# Reading a minibinder interface on an N-acetyltransferase

The binder covered a surface made of two helical stretches and the neighbouring loops of its target, an N-acetyltransferase family protein from Pseudomonadota.

Target sequence: MKDDIALRVAAPADAAAIRAIYAPHVTDSAVSFETEVPSVETMAQRIRERLPTYPWLVAAEGDAIVGYAYASPHRERAAYSWSCEVTAYVAAQARGRGVGRRLYAALCTLLKMQQYVNAFGIITLPNPASIALHEACGFRRASTFIHAGYKRGAWHDAGWWQCELQPPPVPSTPTIPFAALPQEAVRAAMNDRR

Starting minibinder, 92 residues: SEKEEKDVEAAQFLLALARSQFKAAMFLARVELRKLARRGGKGNKKRAKKGFKAVKTLEKAFNKAHKKLNNILYKALQAVRRRNRRQRRRRR

The two are predicted to dock like this:
């Protein structure tokens, strides 16, 4: 059961490797609703802009990045501030080794520390592998939006999977940026296998 | 005053940060307790069980106090905002 895959916080320098994992899901399927692969510089800017507030994690096997996951805003209106969206991609050669589950487990632990109440995964349907990953991580189907997007000559349904990370406090309490979490806790969340 | 509003908001944020740090600390404690339990033997498992119980006790106490203080600060903010709105209307 030994593997040498380690989780770490992403850096803008990881953008090329992250893009390489992401690109087939843009060009070869409707898994991503993005229609053009972002440049390396655009991906680096996404990481740079979001990382102070939201976790971005990579799974590394030696020097190779074999997966990544991140959280992002859900909706602009202030009442949505306690909800976020989560996304994970695993390189084809690394699938079936639990990488996605490790990434999502760490991500959700960190988001709980940041006081988010809900995480949503949005899945282009059909996608049994993604559904299985989300449900193994405690997500449940919340809704299906029929014909939500058009790509590669077809209309696609988008399913929303929801994880309530923790019971909501009443009254609410503000979320905390990812950069404000203690580094020891961030490291422990990524390393928690034992 | 506008200063009062900012002061209450700062207190709310610091309370939120304290809650976040408390959650991080309880997570770290649980990680170490699981490692202790994995070492095996009745002694290590008994100490880990006691530790998990202490974590639950701390969480209950913190949540109770946090709910009380969080509610007080929420009400204070609403009151300050109400006063500030009246002040702005009088200046117009």

The binder's first helix lay across the target's M113, Q115, I176 and the helix bearing A185 and A188. Its second helix met the target's proline-rich loop at P171. All structures and binding effects here were computed, not measured, and may be mistaken.

Each mutant was built on and compared with the reference, the best design up to that point. Mutations always refer to the binder.

## 1. F13Y+K23M

F13 rested on the target's I176, while K23 touched M113 and hydrogen-bonded to Q166. The pair was predicted to improve binding and became the reference. Y13 additionally reached the target's P177, M23 lay against K112, and the binder's R19 took over bonding to Q166. Broader ring contact or removing a positive charge near K112 may have helped.

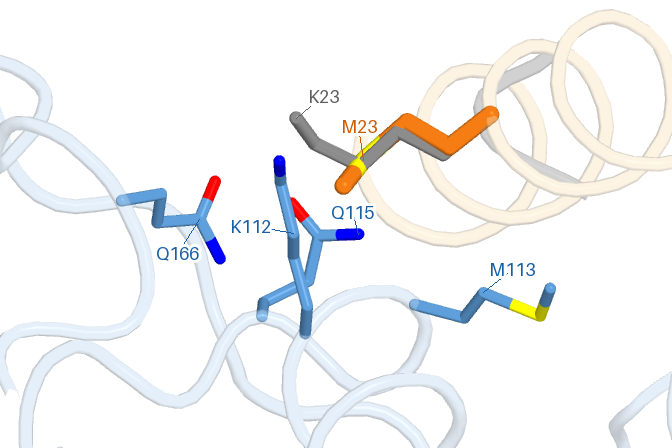
K23M by the target's K112, M113 and Q166, with the old side chain gray, the new orange and target residues blue. Each close-up shows one of several predicted models, with close polar atoms joined by dashes; the text follows the consensus of the predictions, so the two can differ.

## 2. F27V+K67F

F27 spanned the target's T109, M113, A188, A189 and D192; K67 only grazed V170. Predicted affinity was far lower. Of that patch, V27 retained only M113 and A188, while F67 met the target's P169. Valine probably left the patch underfilled, although K67F may have contributed.

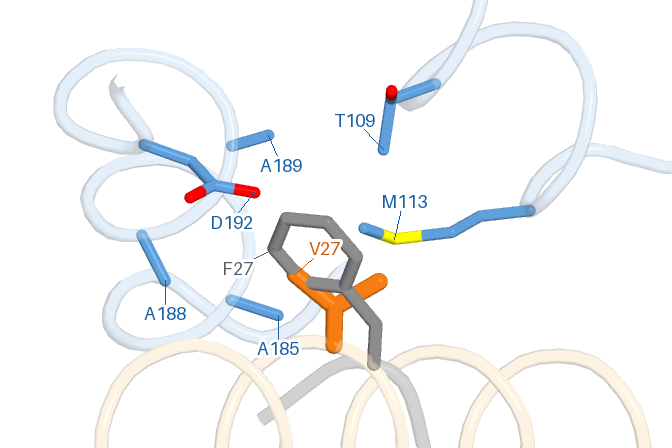
F27V with the target's T109, M113, A188, A189 and D192.

## 3. L28D

L28 lay against the target's E184 and A185. The mutant scored far below the reference. D28 hardly reached either, and the binder's A24 lost contact with P182. Aspartate likely gave up nonpolar contact while placing a negative charge near E184.

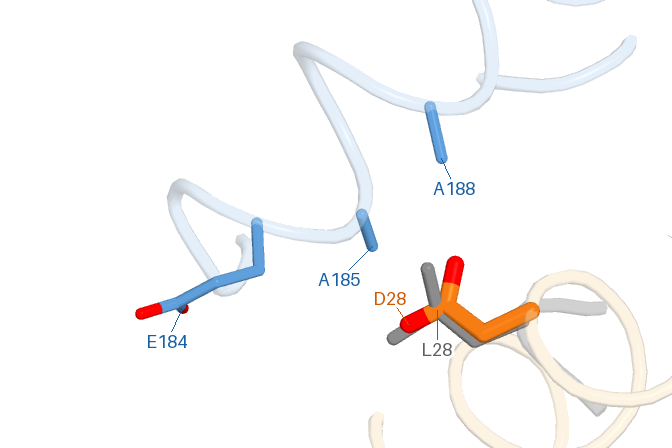
L28D beside the target's E184, A185 and A188.

## 4. L14A

L14, in the first helix, had no consistent contact with the target. Predicted affinity was higher, and L14A joined F13Y+K23M in the reference. A14 made no consistent contact either, so the contacts did not explain the gain.

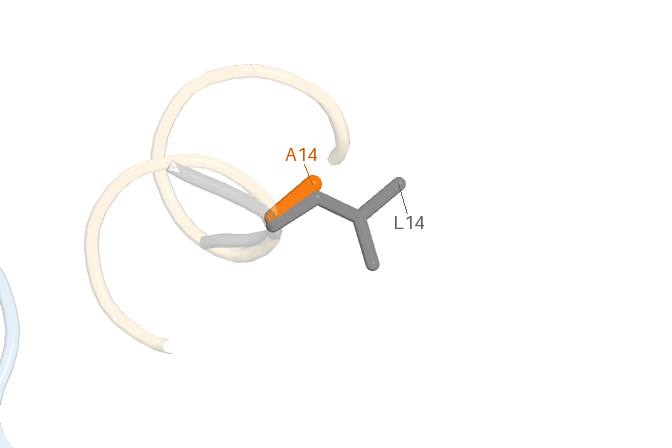
L14A, with no target residue near enough to draw.

## 5. R19H

R19 hydrogen-bonded to the target's Q115 and Q166. The mutation was predicted to impair binding. H19 kept the bond to Q115 but lost Q166, suggesting that arginine's length let it bridge the two glutamines.

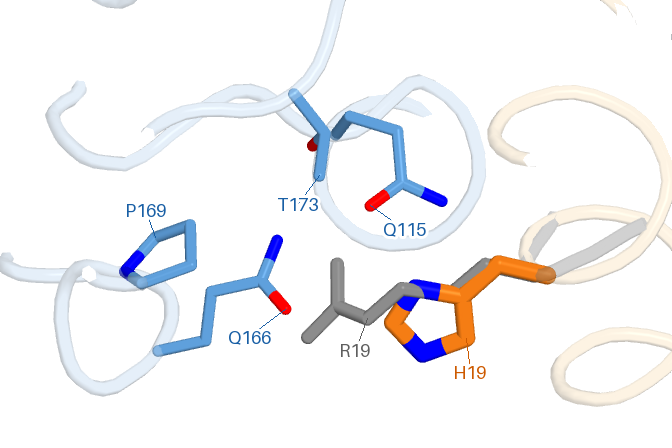
R19H near the target's Q115 and Q166.

## 6. Y74H

Y74, in the second helix, leaned on the target's P171. The mutant scored level with the reference, which was retained. H74 touched the same proline, so a smaller ring apparently sufficed.

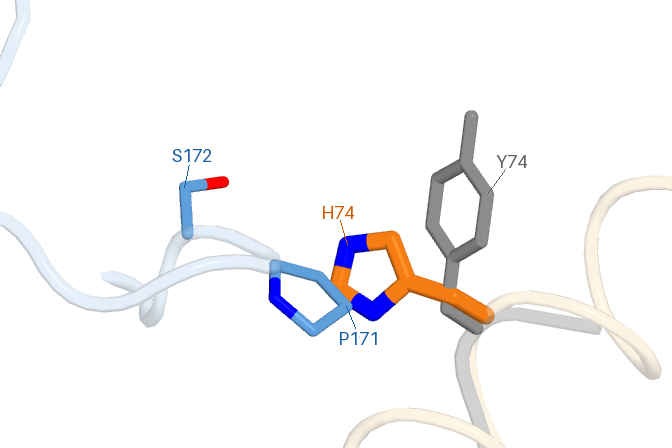
Y74H beside the target's P171 and S172.

## 7. A16S+N71V

A16 touched the target's P174, and N71 touched P171. Predicted affinity was essentially unchanged, and neither mutation was kept. Both contacts survived, and S16 added hydrogen bonds to the target's T173 and the P174 backbone. These bonds may merely have replaced bonds to water.

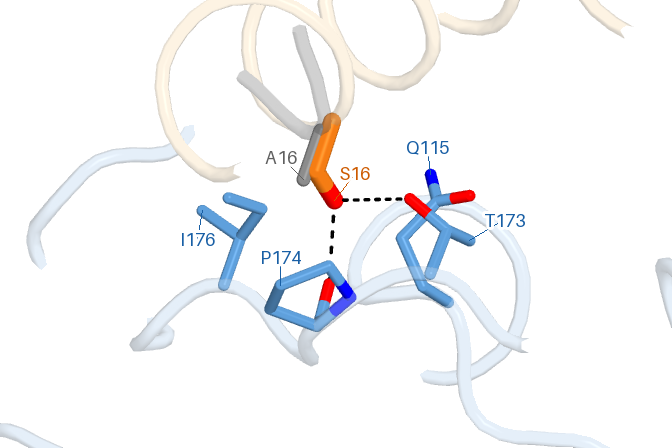
A16S near the target's T173 and P174.

## 8. A24R+K67P

A24 nestled against the target's M113 and P182, while K67 brushed V170. This mutant scored far below the reference. The model could not place it reliably, leaving no new contacts to interpret. Arginine may have crowded a tight site, proline may have disrupted the second helix, or both.

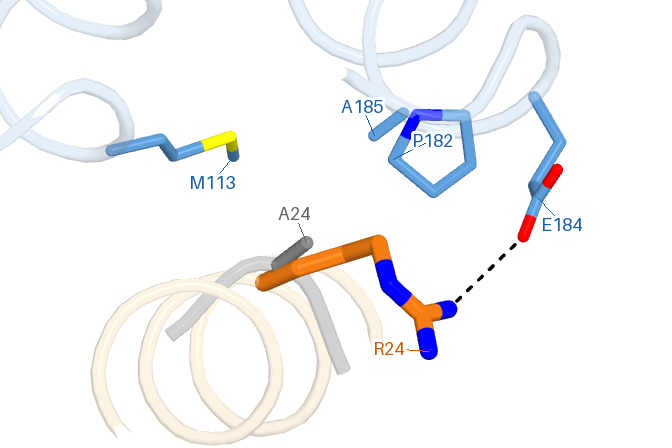
A24R with the target's M113, P182, E184 and A185.

## 9. A16S+Q21R

A16 sat against the target's P174; Q21 had no regular partner. Predicted binding hardly moved, so the reference stood. S16 again bonded to the target's T173 and P174, while R21 bonded to the A180 backbone and touched P182. The cost of immobilising a flexible arginine may have offset its new contacts.

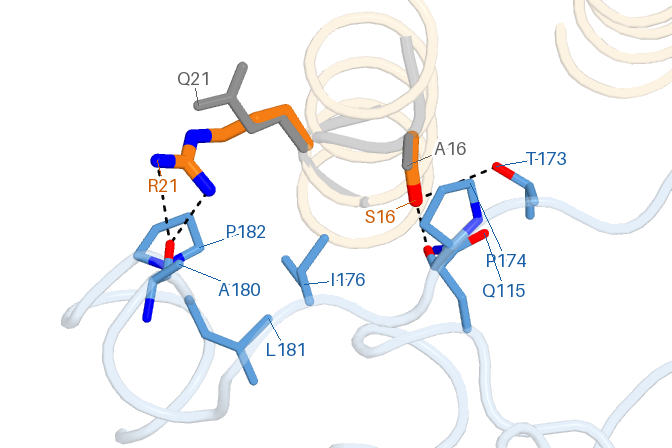
A16S+Q21R along the target's T173, P174, A180 and P182.

## 10. A24Y

A24 fitted between the target's M113 and P182. Tyrosine here was predicted to impair binding severely. Y24 kept M113 but left P182 for E184 and A185, which the binder's L28 no longer touched. The ring was probably too bulky and displaced a useful neighbour.

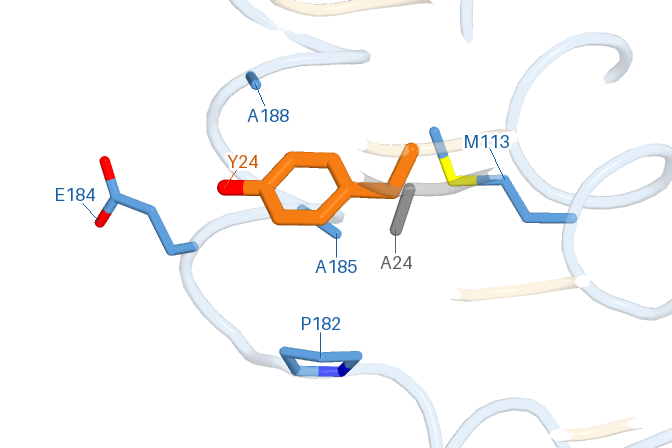
A24Y among the target's M113, P182, E184 and A185.

## 11. R19I+M23G

R19 bridged the target's Q115 and Q166, and M23 rested on K112. Predicted affinity was much lower. I19 touched the target's Q115 and T173 without hydrogen bonding, and G23 made no lasting contact. Both losses were plausible causes, as was glycine's tendency to destabilise helices.

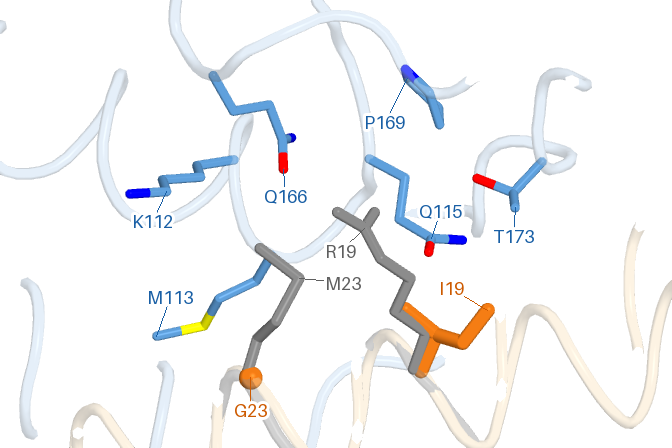
R19I+M23G near the target's K112, Q115, Q166 and T173.

## 12. Y13K+L17N

Y13 covered the target's I176 and P177, and L17 also met I176. The pair scored below the reference. K13 lost steady contact and N17 scarcely reached I176. Polar side chains likely suited this nonpolar spot poorly, though their separate effects were unknown.

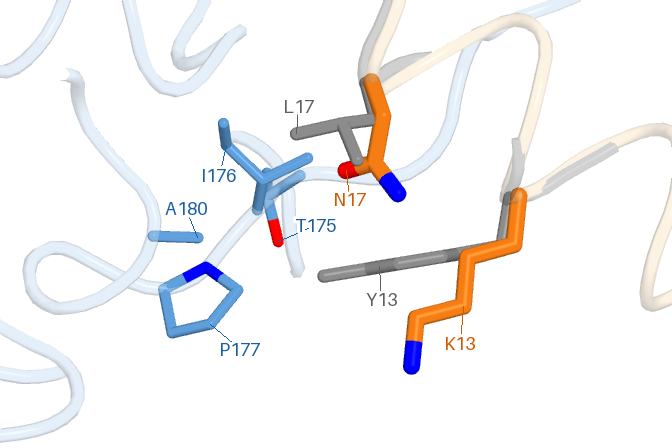
Y13K+L17N by the target's I176 and P177.

## 13. A16S

A16, next to the target's P174, was now mutated alone. Predicted affinity stayed about the same, and alanine remained. S16 formed the same hydrogen bonds to the target's T173 and P174, supporting the idea that they brought no net benefit.

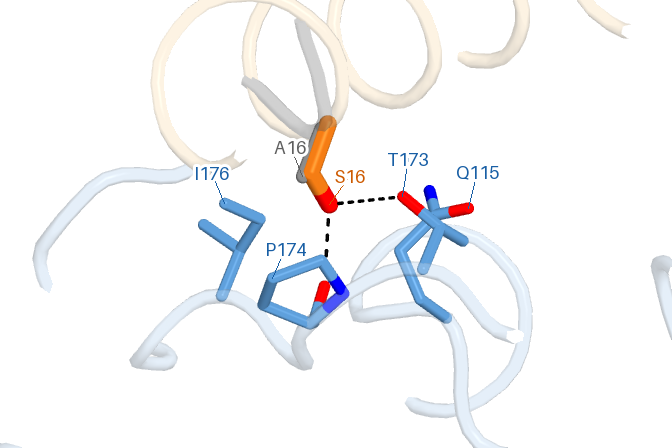
A16S with the target's Q115, T173, P174 and I176.

## 14. N71V

N71 bordered the target's P171. The mutant scored on a par with the reference and was set aside. V71 preserved the contact, which apparently did not depend on side-chain polarity.

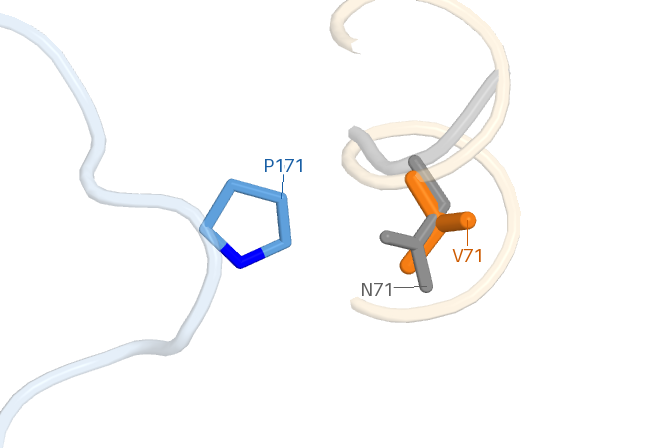
N71V next to the target's P171.

## 15. Y13L+S20A

Y13 lay over the target's I176 and P177; S20 touched I176 and hydrogen-bonded to the M113 backbone. The pair had little predicted effect and was not adopted. L13 only skimmed the loop, and A20 kept I176 but lost the bond, while the binder's M23 gained contact with M113. Neither ring nor hydroxyl seemed essential, though that new contact may have compensated.

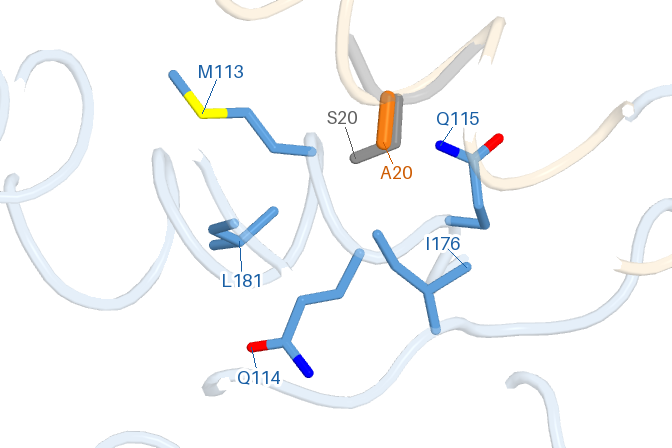
S20A near the target's M113, Q115 and I176.

## 16. L17F+F27M

L17 touched the target's I176, and F27 covered the patch from T109 to D192. Predicted affinity was lower. F17 kept I176, while M27 gained A185 but lost T109 and D192, and the binder's A24 parted from M113. Methionine may have filled the patch less well than a flat ring, but L17F could also have been responsible.

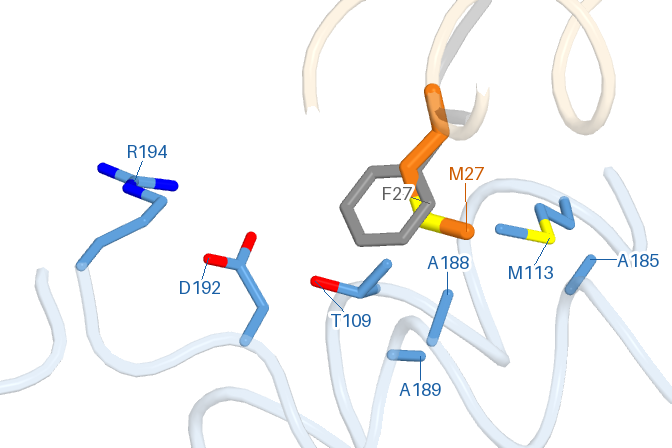
F27M with the target's T109, M113, A185, A188, A189 and D192.

## 17. A16Q+F27R

A16 adjoined the target's P174, and F27 sat among M113, A188 and A189. The pair was predicted to impair binding greatly. No trustworthy binding arrangement emerged. A charge in this largely nonpolar patch was a likely cause, although glutamine's extra bulk at 16 could not be excluded.

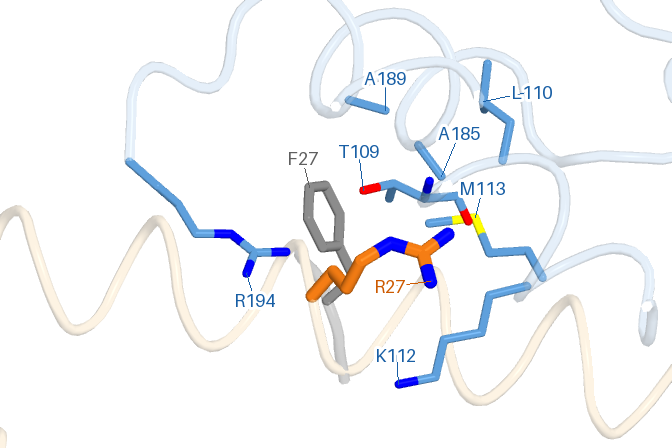
F27R, laid onto the earlier design's pose, near the target's T109, K112, M113 and A189.

## 18. Y13M

Y13 contacted the target's I176 and P177. The mutant scored about even with the reference, which stayed in place. M13 shifted to the target's P174, suggesting that this loop accepted more than one kind of nonpolar contact.

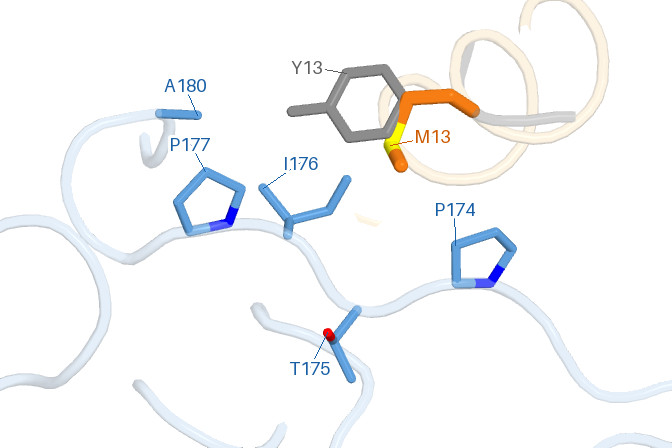
Y13M along the target's P174, I176 and P177.

## What this target wants from a binder

The best design was mutant 4, carrying F13Y+L14A+K23M. Its predicted affinity was far higher than the start's, and its interface was modelled with confidence.

Final sequence: SEKEEKDVEAAQYALALARSQFMAAMFLARVELRKLARRGGKGNKKRAKKGFKAVKTLEKAFNKAHKKLNNILYKALQAVRRRNRRQRRRRR

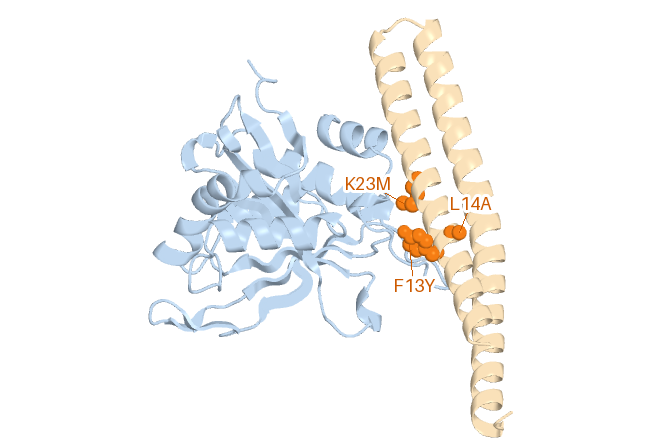
The final complex, with the target pale blue, the binder pale orange and side chains that differ from the start as orange spheres.

The predictions favored a closely fitted first helix: a small alanine at binder position 24 against the target's M113 and P182, a nonpolar leucine at 28 over E184 and A185, and a long arginine at 19 bridging Q115 and Q166. They also favored phenylalanine at 27 across the target's M113, A188 and A189, although that position was only mutated alongside others.

Evidence from pairs likewise pointed to methionine at 23 beside the target's K112 and leucine at 17 on I176. Position 13 accepted tyrosine, methionine or, with S20A, leucine. Alanine was preferred to leucine at 14 for reasons the contacts did not reveal. Positions 16, 71 and 74 tolerated modest changes, and extra hydrogen bonds from 16 and 21 brought no predicted gain. The binder's R34 salt bridge to the target's D192 and N70 bonds to the P171 and S172 backbone went untested.

The predictions argued against bulk at 24, negative charge at 28 and shortening 19. More tentatively, they disfavored a small or charged residue at 27, polar residues at 13 and 17 together, and glycine or proline within the helices.